# Side-chain replacements in a nanobody against a Streptomyces CdiI domain

The nanobody covered a surface of the CdiI C-terminal domain-containing protein from Streptomyces sp. Z26 that comprised aromatic-rich strands, a largely hydrophobic patch between strands and helices, and an acidic loop. All structures and binding outcomes described here were computed, not measured.

Target sequence: MDLSLWCVADYRRHWRRALRRLGGPGESAVSCLISSVAEPESGNFVFCWPLYREGDLVVVQNSVIFLDELDPVFDPDRPWLSLGPRESVDEDGNKISEWFTGMSQIDRFIDLAETGE

Starting nanobody: QVQLVESGGGLVQAGGSLRLSCAASGFTISDYVPGWYRQAPGKEREFVAAISSSGRYTYYADSVKGRFTISRDNAKNTVYLQMNSLKPEDTAVYYCAVSTFGLPPPLGSFGYWGQGTQVTVSS

Residues were numbered sequentially along each chain, not by an antibody scheme. Every replacement was made in the nanobody, and each mutant was compared with the template, the best design up to that point.

## T100P and L107P

In CDR3, Thr100 made a backbone hydrogen bond to target Thr101, while Leu107 had no persistent contact. Our calculations indicated that the pair strongly disfavored complex formation. No reliable binding geometry emerged. Proline lacks an amide hydrogen and may have disrupted backbone pairing at position 100.

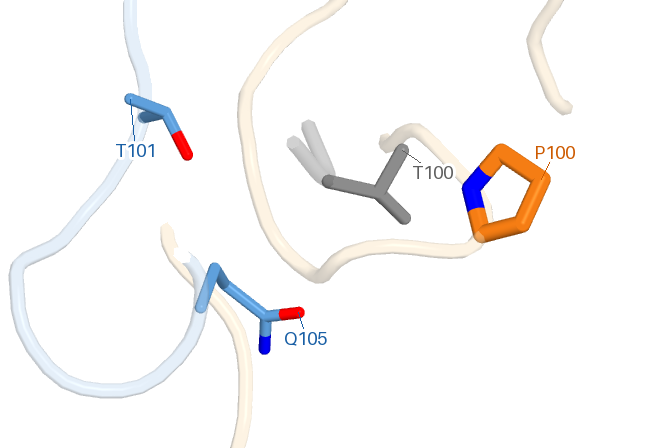
T100P overlaid on the template pose near target Thr101 and Gln105, with the old side chain gray, the new one orange and target residues blue. Only one of the repeated predictions is pictured each time, with dashes for its possible hydrogen bonds; the description keeps to bonds found in a majority of the models.

## S53K and T100Q

Ser53 in CDR2 grazed target Asp56 and Ser104, and the Thr100 backbone bonded to target Thr101. This mutant was predicted to perform far worse than the template. It could not be placed reliably. Glutamine can form the same backbone bond, so threonine's branched shape may have mattered, although Lys53 could also have been responsible.

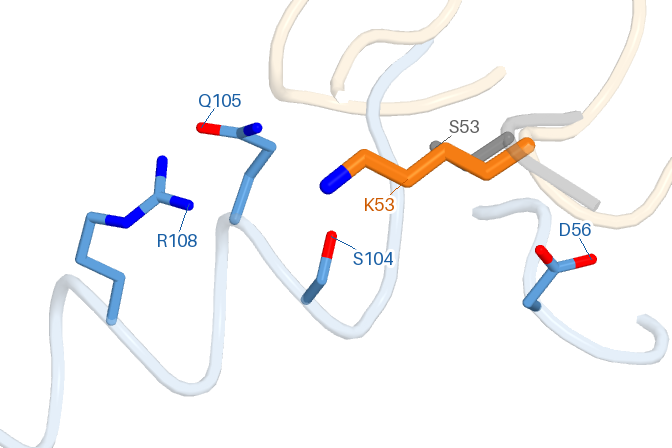
S53K overlaid on the template pose near target Asp56, Ser104 and Arg108.

## T100L and F110Y

Thr100, bonded to target Thr101, was replaced together with CDR3 Phe110, which rested against target Trp99. The replacements greatly hindered predicted binding. The complex was poorly defined, but a third loss involving Thr100 suggested that it supported the loop's shape.

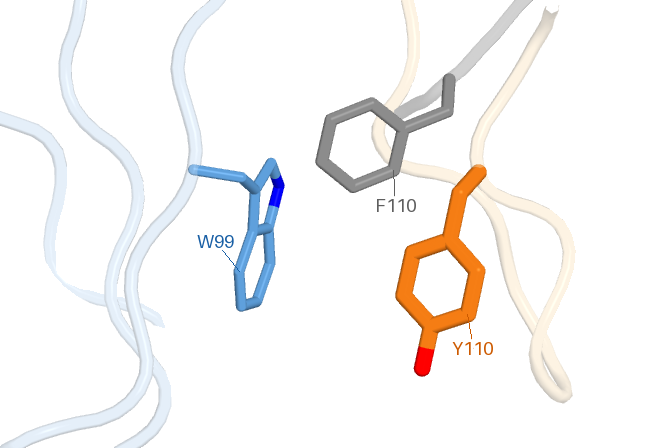
F110Y overlaid on the template pose beside target Trp99.

## D31S and F101L

Asp31 in CDR1 made a backbone hydrogen bond to target Gln105, and Phe101 in CDR3 nestled among target Leu19, Gln105, Ile106 and Phe109. Complex formation was computed to be much less favorable. No dependable arrangement was found. Leucine may have underfilled the space between these helical residues.

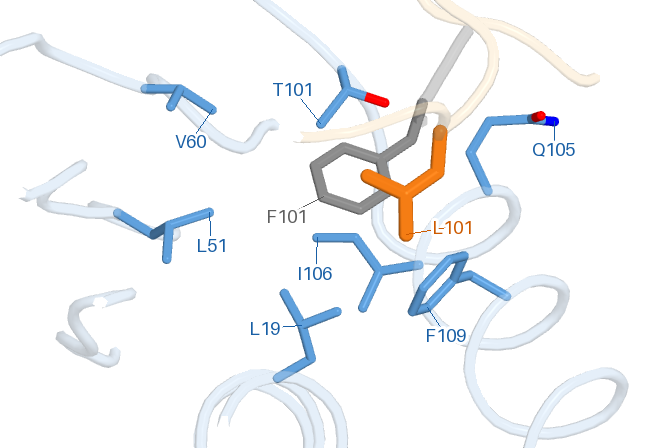
F101L among target Leu19, Gln105, Ile106 and Phe109.

## R56G and G102L

Arg56 in CDR2 had no lasting contact, and Gly102 in CDR3 brushed target Phe109. The mutant was predicted to perform worse than the template. Its contacts were uncertain. Leucine might have crowded the CDR3 turn, or glycine might have loosened CDR2.

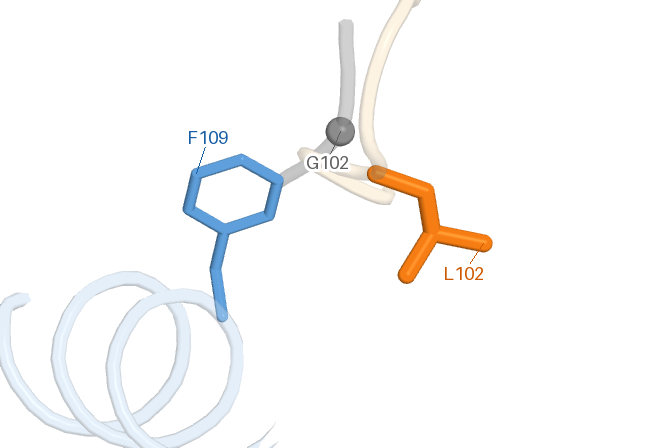
G102L beside target Phe109.

## A50L and F110M

Ala50 in CDR2 lay against target Phe100, and binder Phe110 against target Trp99. The pair severely hindered modelled binding. No orientation was well supported, possibly because leucine took up room needed by the target's Phe100 ring.

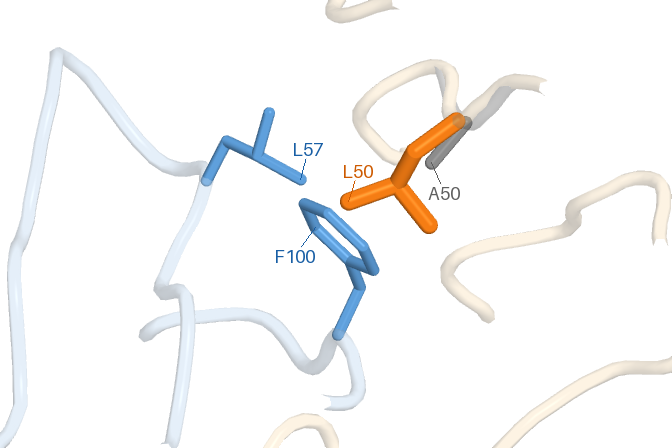
A50L overlaid on the template pose near target Leu57 and Phe100.

## G102S and L103M

Gly102 skimmed target Phe109, while its neighbor Leu103 occupied the patch formed by target Trp15, Leu33, Trp49 and Phe109. Our calculations indicated that these replacements favored complex formation, and the mutant became the template. Ser102 and Met103 kept the same partners, so the contacts did not explain the gain. Flexible methionine may have fitted the aromatic rings more closely.

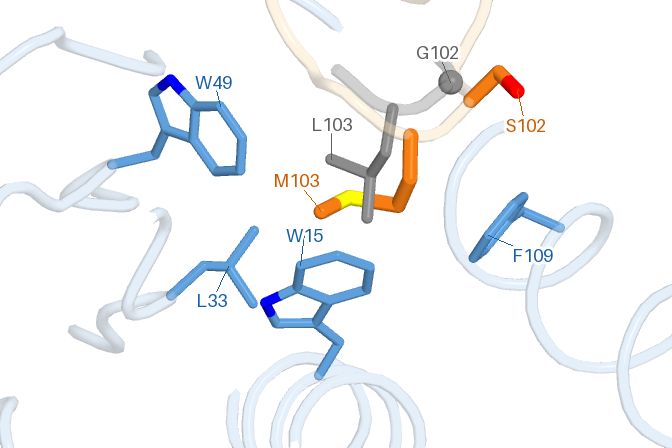
L103M and G102S with target Trp15, Leu33, Trp49 and Phe109.

## V33I and S99Y

Val33 in CDR1 touched target Thr101, and Ser99 in CDR3 hydrogen-bonded to the backbone of target Phe100. Predicted performance fell far below that of the new template. No trustworthy complex resulted. Both replacements added bulk where the proteins probably approached too closely to accept it.

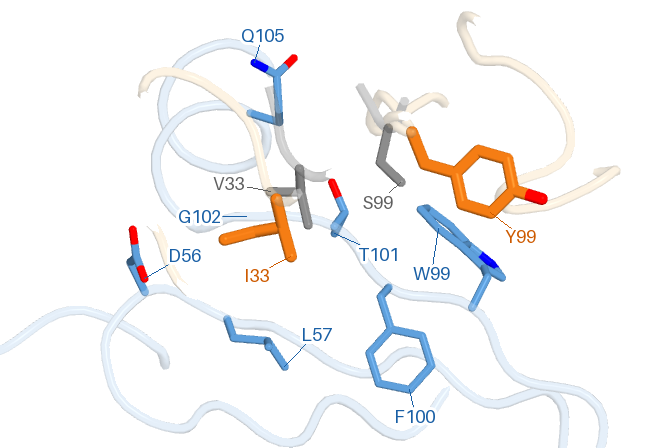
V33I and S99Y near target Leu57, Phe100 and Thr101.

## P104Q and P105R

Both CDR3 prolines lay against target Trp49. Replacing them was expected to hinder binding greatly. The new contacts could not be assigned. Flexible polar residues probably sacrificed both loop rigidity and the packing of proline rings against the indole.

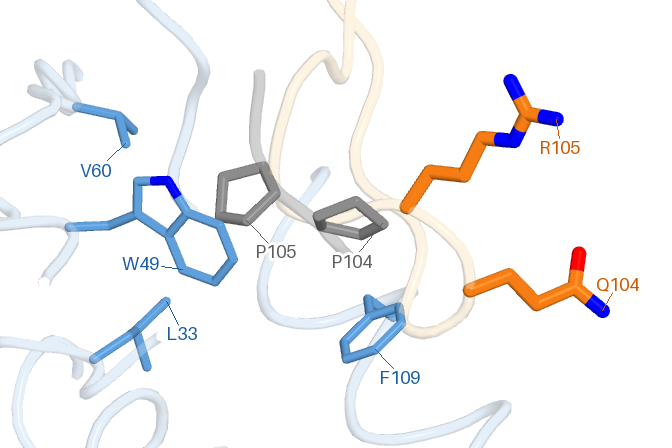
P104Q and P105R overlaid on the template pose near target Trp49 and Val60.

## P34M and L107P

Neither Pro34 in CDR1 nor Leu107 in CDR3 touched the target consistently. In the calculations, the pair strongly favored complex formation, and this mutant became the template, retaining Ser102 and Met103.

Pro107 now rested on target Trp99, while Met34 just reached target Phe100. Binder Tyr32 gained packing against target Gln105, and binder Val33 against target Asp56 and Leu57. Binder Asp31 lost its bond to target Gln105, and binder Ser52 its bond and packing with target Asp56. Proline may have stiffened CDR3 while Met34 let CDR1 settle differently, but neither effect was isolated. The result also pointed to T100P as the likelier liability in the first mutant.

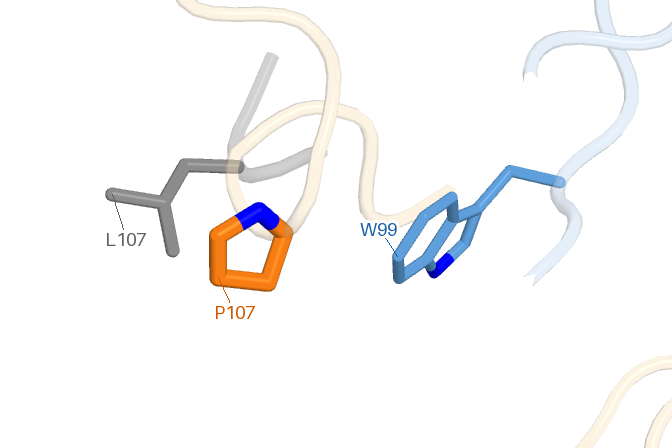
L107P beside target Trp99.

## S53D and F101L

Ser53 now bonded to target Asp56 through both backbone and side chain, and binder Phe101 contacted target Leu19, Thr101, Gln105, Ile106 and Phe109. The mutant was predicted to fare far worse than the template. Its placement was unreliable. A second loss with F101L suggested a need for the aromatic ring, although charge repulsion at Asp53 could have contributed.

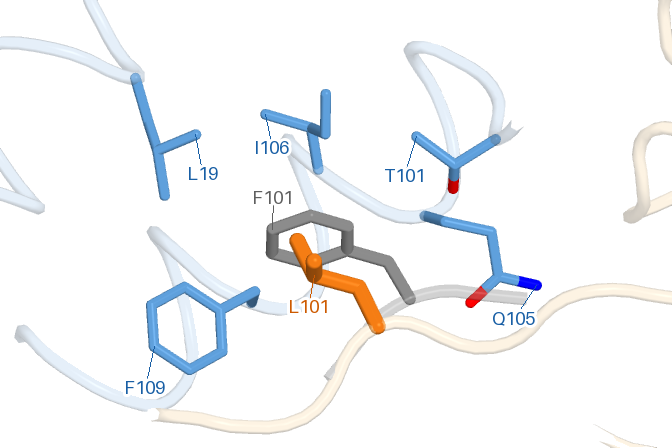
F101L with target Leu19, Thr101, Ile106 and Phe109.

## S53D and S99Y

Ser53 bonded to target Asp56, while binder Ser99 touched target Phe100 and Thr101 and hydrogen-bonded to target Gln105. The replacements hindered predicted binding. Asp53 bonded to target Ser104 but sat near the like charge of Asp56, and Tyr99 kept only the Phe100 contact. Binder Asp31 and Ser52 recovered their hydrogen bonds, whereas Val33 lost packing on target Asp56, Phe100 and Gly102. Repulsion and crowding plausibly outweighed the recovered bonds.

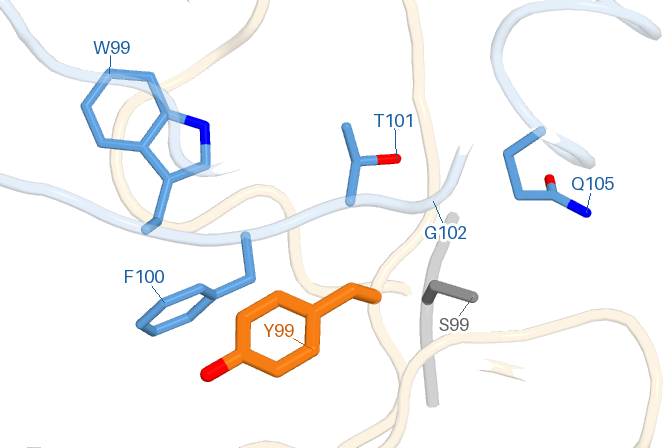
S99Y near target Phe100, Thr101 and Gln105.

## S53D and P105G

Ser53, the partner of target Asp56, was replaced along with Pro105, which contacted target Trp49 and Val60. Our calculations indicated that this strongly disfavored complex formation. Asp53 again bonded to target Ser104 close to Asp56, and Gly105 scarcely reached Trp49. Framework Tyr37 lost its bond to the backbone of target Phe100, and binder Val33 lost some packing. Removing the proline ring probably compounded the charge conflict.

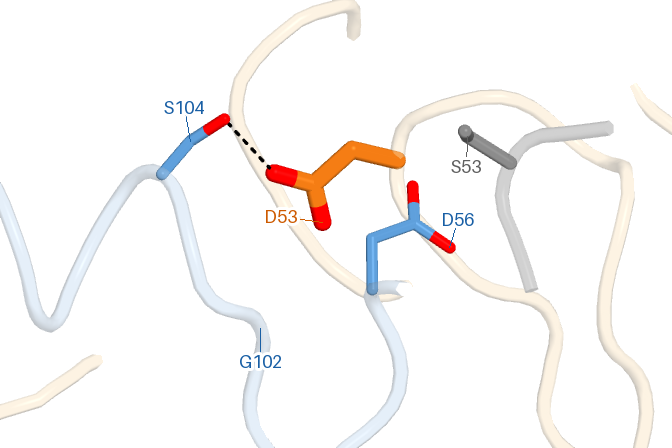
S53D near target Asp56, Gly102 and Ser104.

## S99Y and P105G

Ser99 engaged target Phe100, Thr101 and Gln105, and binder Pro105 engaged target Trp49 and Val60. Modelled performance was far below the template's. Tyr99 retained only Phe100, Gly105 grazed Trp49, and binder Val33 lost contacts while Ser52 gained some. Of the three pairings of S53D, S99Y and P105G, those containing P105G fared worst, suggesting that it was the costliest.

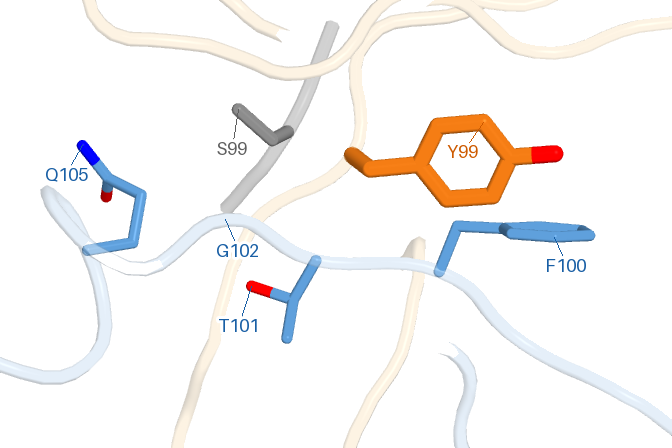
S99Y with target Phe100, Thr101, Gly102 and Gln105.

## G35Y and P104M

Gly35 in CDR1 lightly touched target Phe100, and binder Pro104 leaned on target Trp49. The pair sharply hindered computed binding. No convincing complex was obtained. Tyrosine may have obstructed the recess that received target Phe100, and methionine may have slackened CDR3.

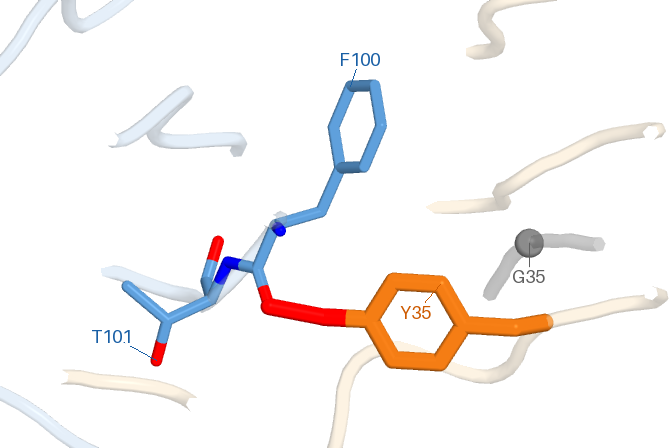
G35Y beside target Phe100 and Thr101.

## S52M and Y57F

In CDR2, Ser52 made marginal contact with target Asp56 and Leu57, and Tyr57 lay across target Glu54 and Gly55. The replacements were calculated to disfavor complex formation strongly. The geometry remained unresolved. Methionine may have been too large beside the acidic loop, although loss of the tyrosine hydroxyl could also have mattered.

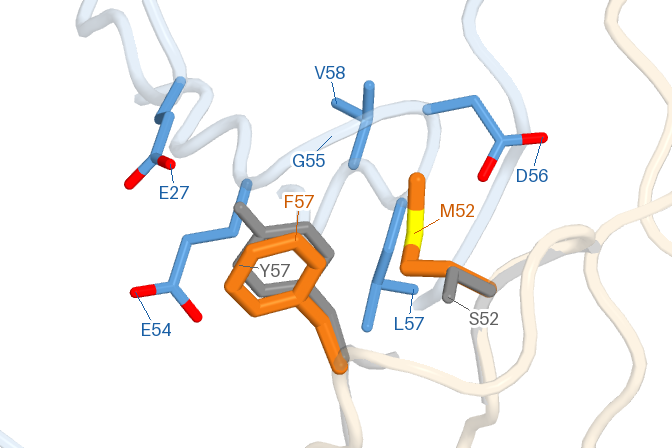
S52M and Y57F overlaid on the template pose near target Glu54, Gly55, Asp56 and Leu57.

## R56T and F101G

In this template, Arg56 formed a salt bridge with target Glu27, and Phe101 filled the site around target Leu19, Ile106 and Phe109. The mutant was predicted to perform far worse. It had no well-defined position on the target, plausibly because it gave up both a charge pair and a hydrophobic anchor.

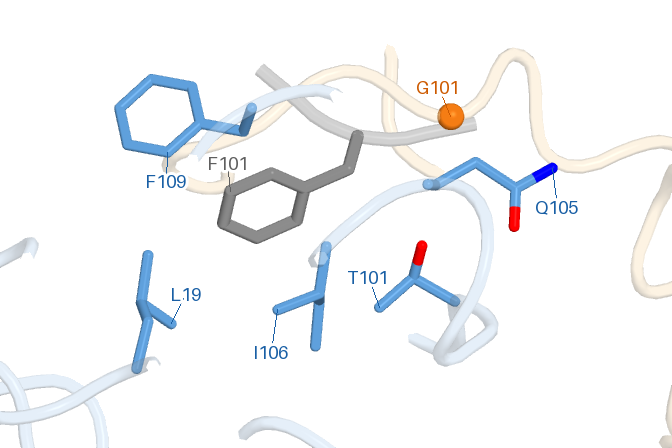
F101G among target Leu19, Gln105, Ile106 and Phe109.

## Y57L and P105G

Tyr57 covered target Glu54 and Gly55, and binder Pro105 met target Trp49 and Val60. The pair greatly hindered predicted binding. Leu57 kept only Glu54, and Gly105 hardly contacted Trp49. Binder Tyr59 gained packing and Ser99 rearranged its hydrogen bonds, but Tyr32 lost target Gln105 and Thr100 lost its bond to target Thr101. A more flexible CDR3 may have spread the disturbance along the loop.

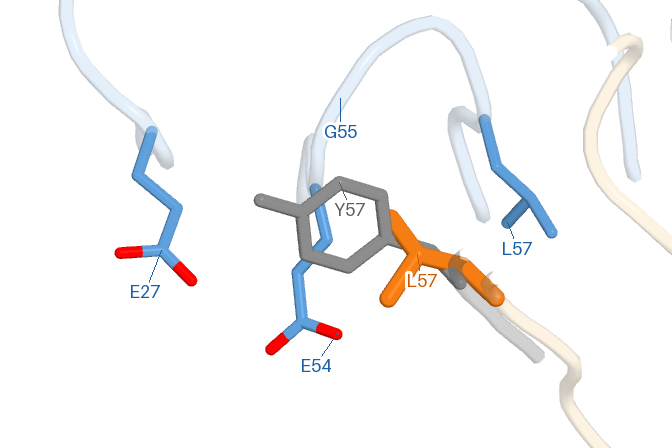
Y57L near target Glu27, Glu54, Gly55 and Leu57.

## P34M, G102S, L103M and L107P combined

The best design carried these four replacements. It was predicted to bind far better than the starting nanobody, and its interface was modelled with confidence.

Final nanobody: QVQLVESGGGLVQAGGSLRLSCAASGFTISDYVMGWYRQAPGKEREFVAAISSSGRYTYYADSVKGRFTISRDNAKNTVYLQMNSLKPEDTAVYYCAVSTFSMPPPPGSFGYWGQGTQVTVSS

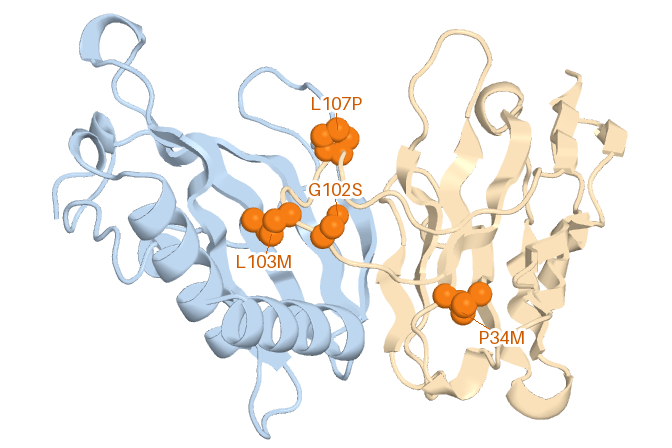
The final complex, with the target pale blue, the nanobody pale orange and the replaced side chains as orange spheres.

The predictions favored a hydrophobic, proline-rich CDR3. This meant an aromatic ring at 101 against the target's helices, methionine at 103 in the Trp15 and Trp49 patch, and prolines at 104 to 107 across target Trp49 and Trp99. Threonine was preferred at binder position 100, where the backbone bonded to the target. Met34 was favored together with Pro107, and Ser102 together with Met103.

Around target Phe100 and Thr101, the models favored small binder residues at 33, 35, 50 and 99, bordered by framework Tyr37 and Phe47. At the acidic edge they favored binder Ser52, Ser53, Arg56 and Tyr57, while framework Glu46 and Asp62 paired with target Lys95 and Arg86. Because replacements came in pairs, these preferences remained inferences. The predictions argued against adding bulk near target Phe100, placing negative charge beside target Asp56, shrinking binder Phe101, or removing the prolines that met target Trp49.